The target is a bacteriophage protein.

Target sequence: MRTVEFKMERPGLLNEGDHVTVTEGKLPSNYYYTIDPSLAMSGNFPFRERLLAREGDVISIVENERGFYVTVAFEEAEAQK

Starting minibinder: GRAIFHVAYLDKNGNYHFEFVELPVPDEVVSPEDVEPDKEEVVAEVKKIYPDATASNIILIGHRFYKKGGEDQVEYRQHRPFNQ

Computed backbone of the complex, before any changes:
Amino acid sequence: MRTVEFKMERPGLLNEGDHVTVTEGKLPSNYYYTIDPSLAMSGNFPFRERLLAREGDVISIVENERGFYVTVAFEEAEAQK
Amino acid sequence: GRAIFHVAYLDKNGNYHFEFVELPVPDEVVSPEDVEPDKEEVVAEVKKIYPDATASNIILIGHRFYKKGGEDQVEYRQHRPFNQ
Repeated sequence: MRTVEFKMERPGLLNEGDHVTVTEGKLPSNYYYTIDPSLAMSGNFPFRERLLAREGDVISIVENERGFYVTVAFEEAEAQK
Repeated sequence: GRAIFHVAYLDKNGNYHFEFVELPVPDEVVSPEDVEPDKEEVVAEVKKIYPDATASNIILIGHRFYKKGGEDQVEYRQHRPFNQ
């Protein structure tokens, strides 16, 4: 099981237990993922660490001084650096 | 209204940092496709988080529009990068 953290655009967009789909975005040298429809954005990943699953389940949502962060669990092995 | 811009900032180590920055939008704008991002204002907001931000190291990925008086009206519009 692989988990990925996403920064949520604003509070109230997602709830723990939600089943979500993600879309891959490409930057010049890295990849990133958004929870559809662009509700939250992951960090960036190199080609070797690309998330291959396209759906997962929200397992936590936390608020801190930097915003709201959503963790999604995917049925995929953790990436090796 | 207001718009939340989805941006990617490229640091000097080659890592992208994703941020959401909010800017006001004139009340006459009622549709996300009519939002015209002000490059300088977006950069200024990103500089509050990353002081080295410039128009050349930021990619505007898209924005979400919130219409004045609308409750939970969330519409997303994807952009081409600023420098394209």

All structures and outcomes described here were predicted by computation, and none was measured in an experiment.

## Round 1: R64P

In the starting design, the first parent, Arg64 on strand 3 formed a salt bridge with target Glu9 and hydrogen-bonded to the backbone of target Pro37 and Ser38. With proline there, the design was expected to bind about equally well, and the substitution was not kept. Proline made no lasting contact, but the binder shifted, bringing its Glu22 to target Arg10 and its Phe65 to target Ser38, which may have offset the loss.

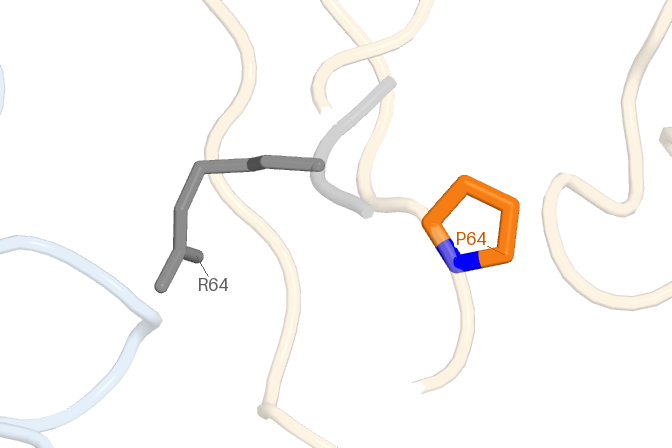
R64P, with the old side chain gray and the new one orange; target residues, blue in other close-ups, are too distant to appear. The close-ups each come from a single predicted structure, whose polar contacts are dashed; the text counts only contacts that most of the models share.

## Round 2: R64L and V74I

The binder's Arg64, partner of target Glu9, became leucine, while Val74 on strand 4, which grazed target Arg10, became isoleucine. This variant was expected to be a weaker binder. It could not be placed reliably on the target, so contacts offered no explanation.

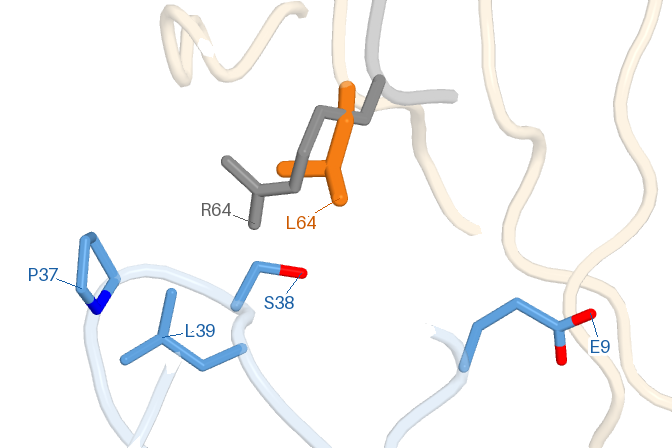
R64L beside target Glu9, Pro37, Ser38 and Leu39.

## Round 3: F18M, I61V and R64L

R64L again removed the salt bridge to target Glu9. Also replaced were binder Phe18 on strand 2, which lay against target Leu27, Tyr32 and Met41 through Asn44, and binder Ile61 on strand 3, which touched target Tyr32. Expected binding was essentially unchanged, and the parent stayed. Binder Met18 and Val61 both still reached target Tyr32, and Leu64 rested against target Glu9, suggesting that nonpolar packing could suffice without that salt bridge.

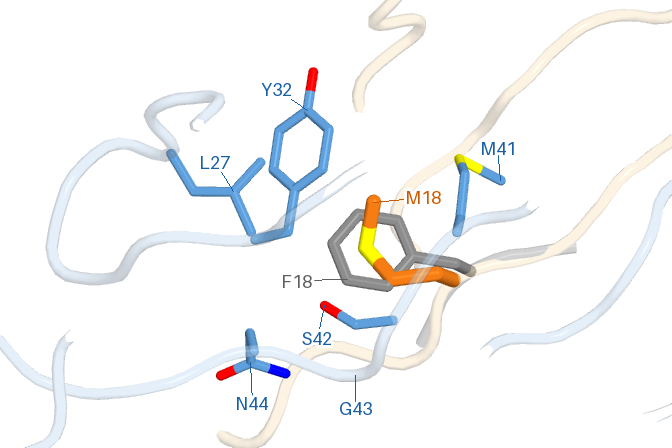
F18M among target Leu27, Tyr32 and Met41 through Asn44.

## Round 4: Y16Q, E19D and F20M

Along binder strand 2, Tyr16 touched target Leu27 and Pro28, Glu19 paired with target Lys7, and Phe20 nestled against target Lys7, Met8, Glu9 and Met41. Replacing all three was expected to give a far weaker binder. No dependable complex emerged. Losing two aromatic rings and shortening the acid plausibly stripped away much of the strand's grip.

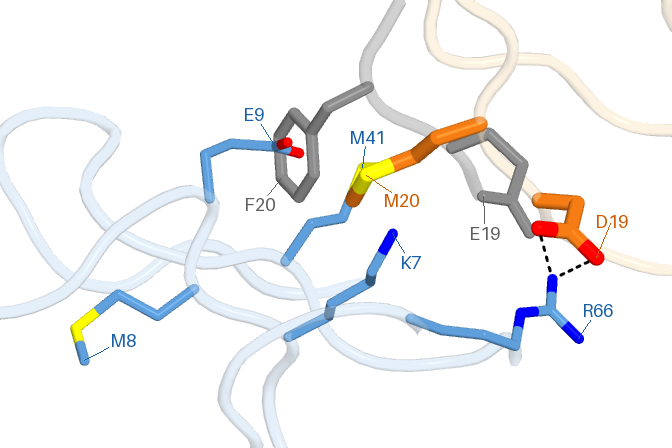
F20M and E19D with target Lys7, Met8, Glu9, Met41 and Arg66.

## Round 5: I59V

Binder Ile59, on strand 3, leaned on target Pro28. Trimming it to valine left predicted binding about level, and isoleucine was retained. Valine had no persistent target contact, so the original one probably contributed little.

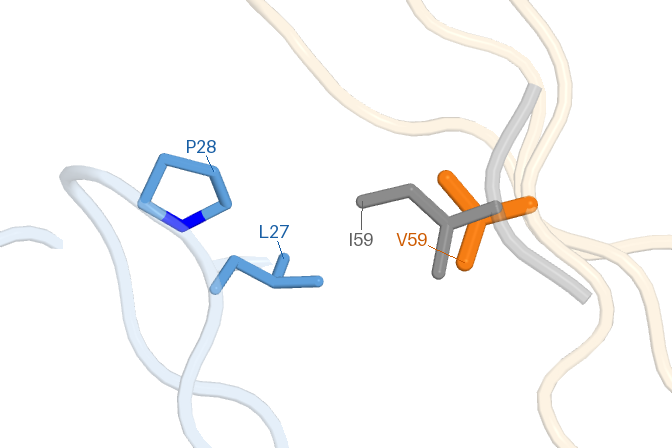
I59V near target Leu27 and Pro28.

## Round 6: F20W

Binder Phe20, seated against target Lys7 through Glu9 and Met41, became tryptophan. The result was expected to be a weaker binder than the parent. Its placement was uncertain, but the larger ring may have fitted this patch poorly despite being aromatic.

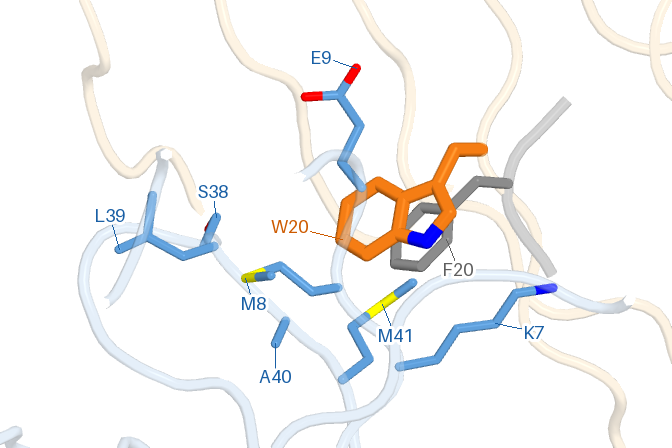
F20W with target Lys7 through Glu9 and Ser38 through Met41.

## Round 7: Y76K

Lysine replaced binder Tyr76, a strand 4 residue resting on target Ser38. The variant was expected to be neither a stronger nor a weaker binder and was set aside. Lysine found no stable partner, while binder His79 gained a hydrogen bond to target Tyr32. The ring at position 76 appeared dispensable.

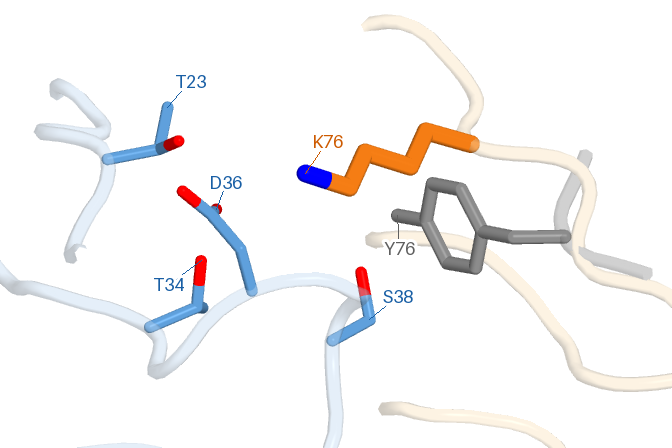
Y76K near target Thr23, Thr34, Asp36 and Ser38.

## Round 8: I4Q, N15I and D72T

In the binder, Ile4 on strand 1 touched target Glu9, Asn15 on strand 2 had no regular partner, and loop residue Asp72 formed a salt bridge with target Arg10. Together the substitutions were expected to make a weaker binder. Losing the charge pair may have mattered, but without a trustworthy bound structure the cause stayed open.

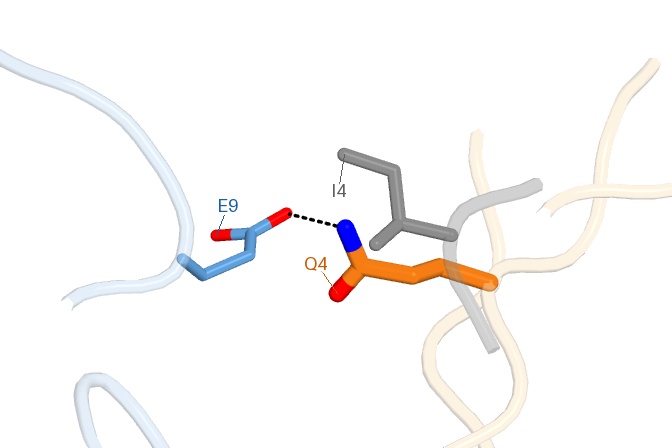
I4Q next to target Glu9.

## Round 9: F18V and F20E

Binder Phe18 and Phe20 both touched target Met41, between them covering the target from Tyr32 across to Glu9. With valine and glutamate in their places, a far weaker binder was expected. The complex was not predicted with confidence. Likely liabilities were the lost nonpolar surface and a new negative charge near target Glu9.

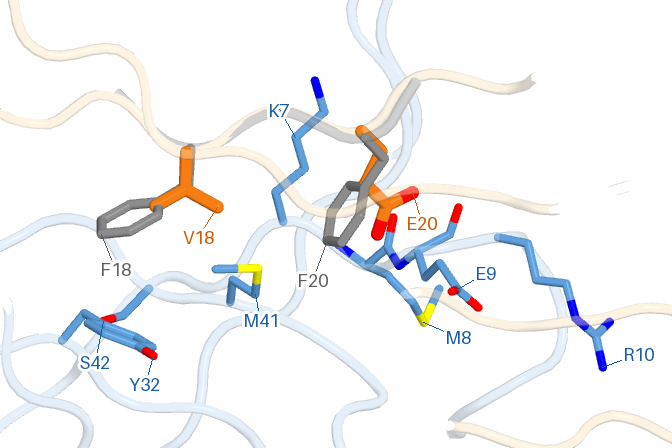
F18V and F20E overlaid on the parent's pose, near target Lys7 through Arg10, Tyr32 and Met41.

## Round 10: F20L

Leucine replaced the binder's Phe20 ring beside target Met8 and Met41. This design was expected to be a weaker binder, and its position on the target was unresolved. Taken with F20W, the result suggested that the site needed phenylalanine's size and flat shape as well as its hydrophobicity.

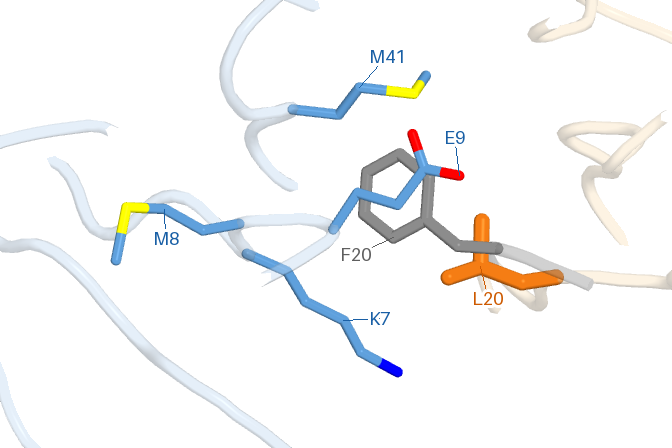
F20L against target Lys7, Met8, Glu9 and Met41.

## Round 11: Y16E, F20S and V74H

Polar side chains replaced binder Tyr16, on target Leu27 and Pro28; Phe20, on the patch around target Met41; and Val74, at the fringe of target Arg10. The expectation was a much weaker binder. No reliable arrangement was found. As in round 4, removing both rings from strand 2 was a plausible cause.

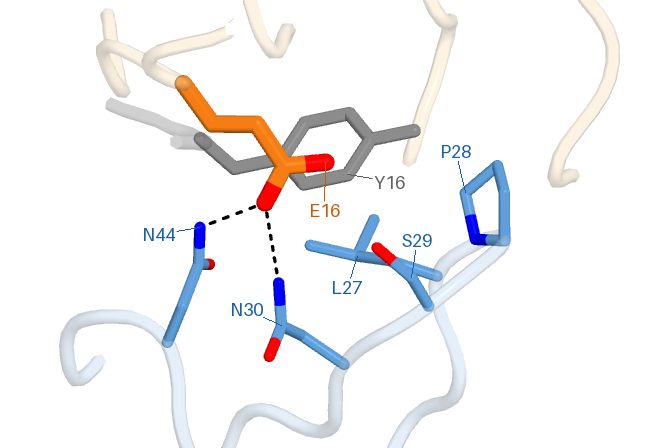
Y16E near target Leu27 through Asn30 and Asn44.

## Round 12: E75F

Binder Glu75, on strand 4, had no sustained contact with the target. The phenylalanine variant was expected to be a stronger binder and became the parent. Its ring settled on target Ser38. Binder Gln73 and Arg77 gained hydrogen bonds to target Arg10 and Tyr32, respectively, while binder Asp72 lost its salt bridge. Turning an idle position into packing surface probably helped.

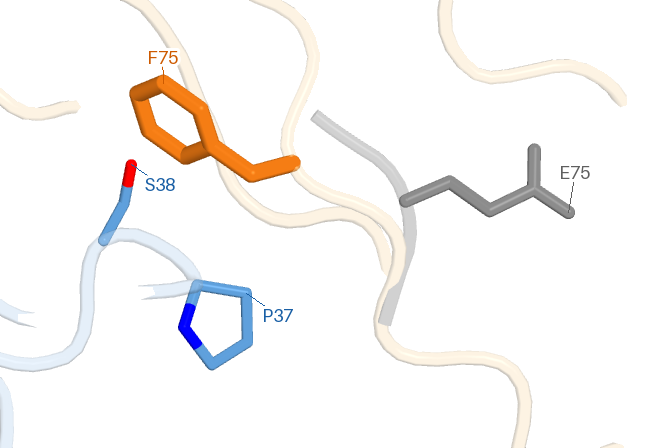
E75F beside target Pro37 and Ser38.

## Round 13: R64M and Q73G

In the new parent, Arg64 bonded to target Glu9 and the backbone of Pro37 and Ser38, while loop residue Gln73 hydrogen-bonded to target Arg10. Substituting both was expected to yield a weaker binder. Methionine touched the same three residues without polar bonds, and glycine merely brushed target Pro37. Since losing Arg64 had sometimes been tolerated, the missing glutamine or a looser loop may have contributed.

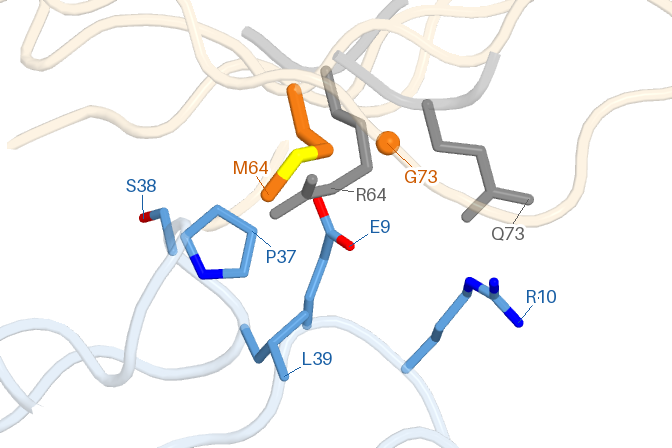
R64M and Q73G with target Glu9, Arg10 and Pro37 through Leu39.

## Round 14: Y16F, I61E and F75W

Binder Tyr16 touched target Leu27 and Pro28, Ile61 touched target Tyr32 and Met41, and Phe75 touched target Ser38. The triple variant was expected to be a weaker binder. Both new rings kept their packing, although position 16 lost a backbone hydrogen bond to target Asn44. Binder Glu61 hydrogen-bonded to target Tyr32, perhaps too little compensation for putting a charge on a largely nonpolar surface.

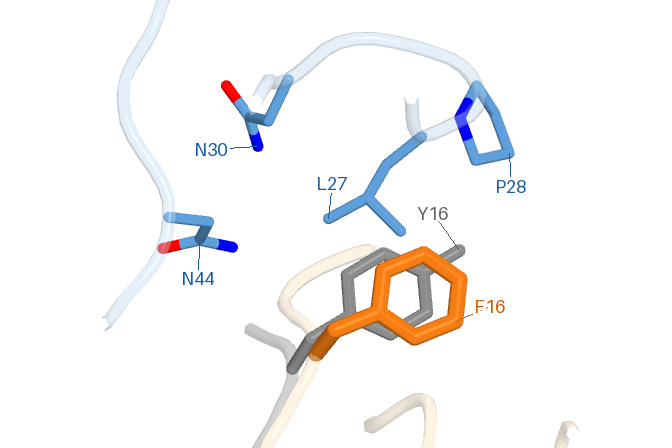
Y16F with target Leu27, Pro28, Asn30 and Asn44.

## Round 15: I4N, F18M and Q73E

Binder Ile4 lay against target Glu9, Phe18 covered the patch around target Tyr32, and Gln73 hydrogen-bonded to target Arg10. A stronger binder was expected, and all three substitutions were carried forward. Asn4 hydrogen-bonded to the side chain and backbone of target Glu9, Met18 retained packing with target Leu27, Tyr32 and Met41, and Glu73 formed a salt bridge with target Arg10. Better polar pairing was a likely reason, though no substitution was tested alone.

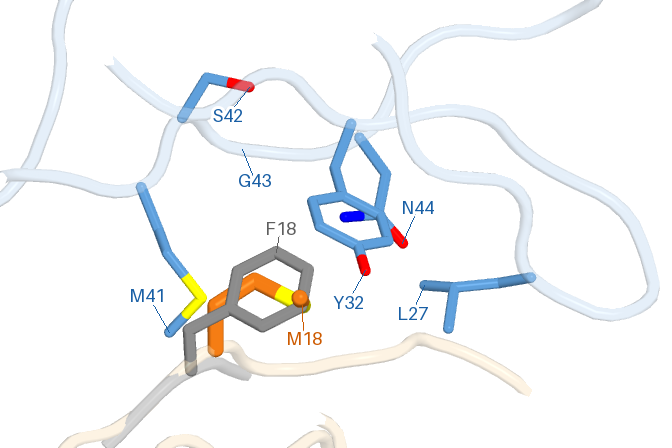
F18M facing target Leu27, Tyr32 and Met41 through Asn44.

## Round 16: H6P and I61L

Binder His6, on strand 1, contacted target Glu9, Ser38 and Met41, and Ile61 contacted target Tyr32. This pair of substitutions was expected to produce a far weaker binder. Leucine still reached target Tyr32, but proline kept only Met41, and binder Phe20 lost hold of target Lys7 and Met8. Proline lacks a backbone amide hydrogen and may have distorted the sheet.

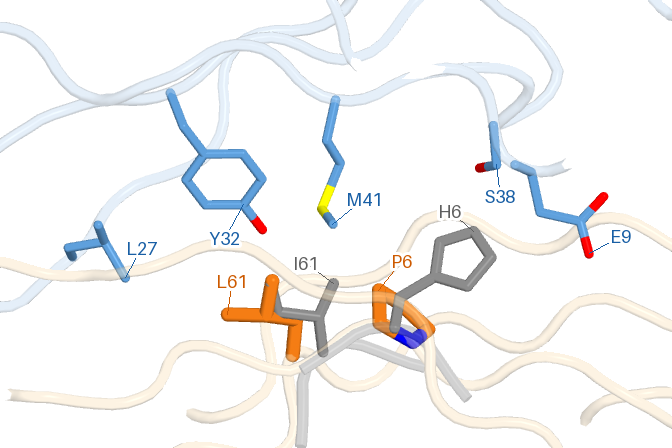
H6P and I61L with target Glu9, Leu27, Tyr32, Ser38 and Met41.

## Round 17: I59V and I61K

Binder Ile59 and Ile61 rested on target Pro28 and Tyr32, respectively. With valine and lysine, the design was expected to be a much weaker binder. Val59 touched target Leu27 and Lys61 made hydrogen bonds with target Tyr32, Ser42 and Asn44, but binder Tyr16 came off target Leu27 and Pro28. Because I59V alone had been neutral in an earlier parent, lysine was the likelier cause.

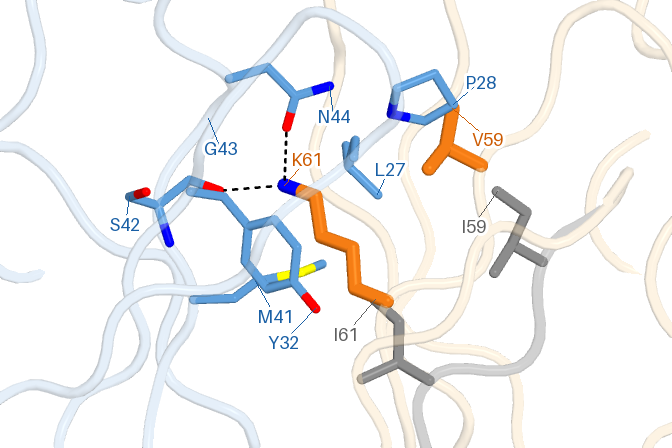
I61K and I59V among target Leu27, Pro28, Tyr32 and Met41 through Asn44.

## Round 18: E19R and I61M

Binder Glu19 formed salt bridges with target Lys7 and Arg66, while Ile61 met target Tyr32. Their replacement was expected to give a weaker binder. Methionine spread across target Leu27, Tyr32 and Met41, but arginine put a positive charge beside both former salt bridge partners. Repulsion probably outweighed any added packing.

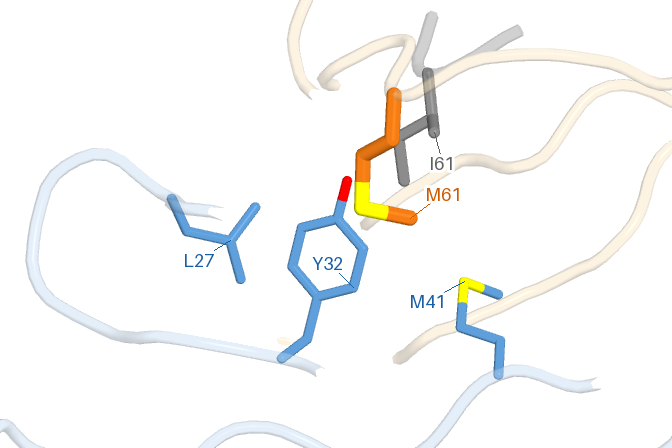
I61M against target Leu27, Tyr32 and Met41.

## Round 19: H79Q and F82L

In the binder's terminal loop, His79 hydrogen-bonded to target Tyr32, and Phe82 had no consistent target contact. The variant was expected to be a stronger binder, and both substitutions were kept. Gln79 preserved that bond and added one to the backbone of target Lys26, while Leu82 remained unengaged. Binder Arg77 regained its bond to target Tyr32, though Asn4 lost its hydrogen bonds to target Glu9. The contacts pointed toward glutamine, but its effect was not isolated.

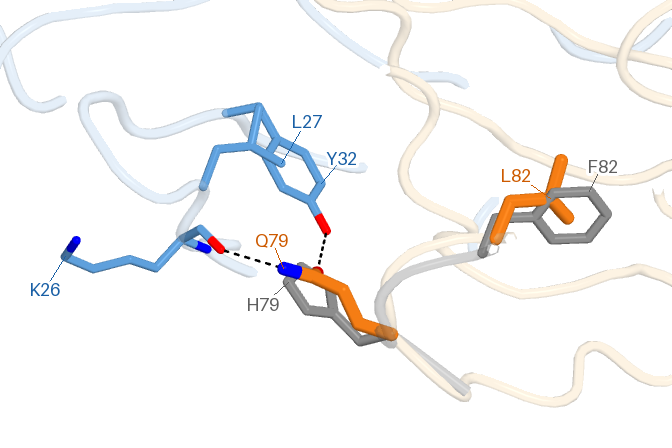
H79Q and F82L with target Lys26, Leu27 and Tyr32.

## The resulting design

The round 19 design was the best overall and was expected to be a far stronger binder than the start. It carried I4N, F18M, Q73E, E75F, H79Q and F82L.

Final sequence: GRANFHVAYLDKNGNYHMEFVELPVPDEVVSPEDVEPDKEEVVAEVKKIYPDATASNIILIGHRFYKKGGEDEVFYRQQRPLNQ

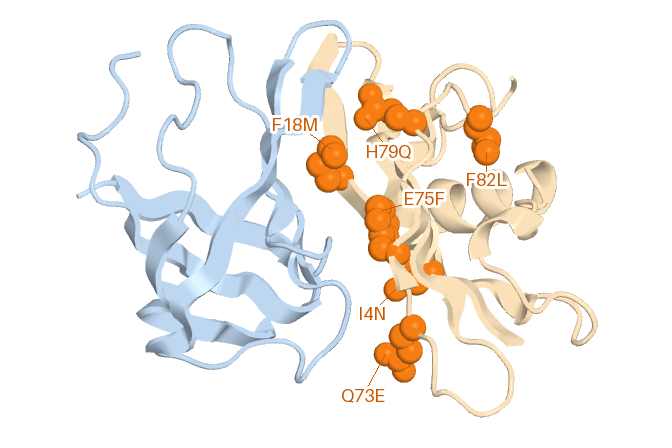
The final complex, with the target pale blue, the binder pale orange and side chains that differ from the start as orange spheres.

## What the predictions favored

The predictions favored a nonpolar centre on the binder: Phe20 against target Met8 and Met41, Tyr16 over target Leu27 and Pro28, and Ile61 with methionine or phenylalanine at 18 against target Tyr32. Binder His6 stayed alongside, and Phe75 on target Ser38 was the only substitution to improve predicted binding on its own.

Around that centre, they favored complementary polar groups: acids at binder position 19 for target Lys7 and Arg66 and at 73 for target Arg10, with hydrogen-bonding side chains at 77 and 79 for target Tyr32. Binder positions 59 and 76 tolerated the changes tried alone, and 64 did so in some settings.

They disfavored every design that replaced binder Phe20. On the less direct evidence of combined substitutions, they also argued against proline at binder position 6, losing the ring at 16, a positive charge at 19 and either charge at 61.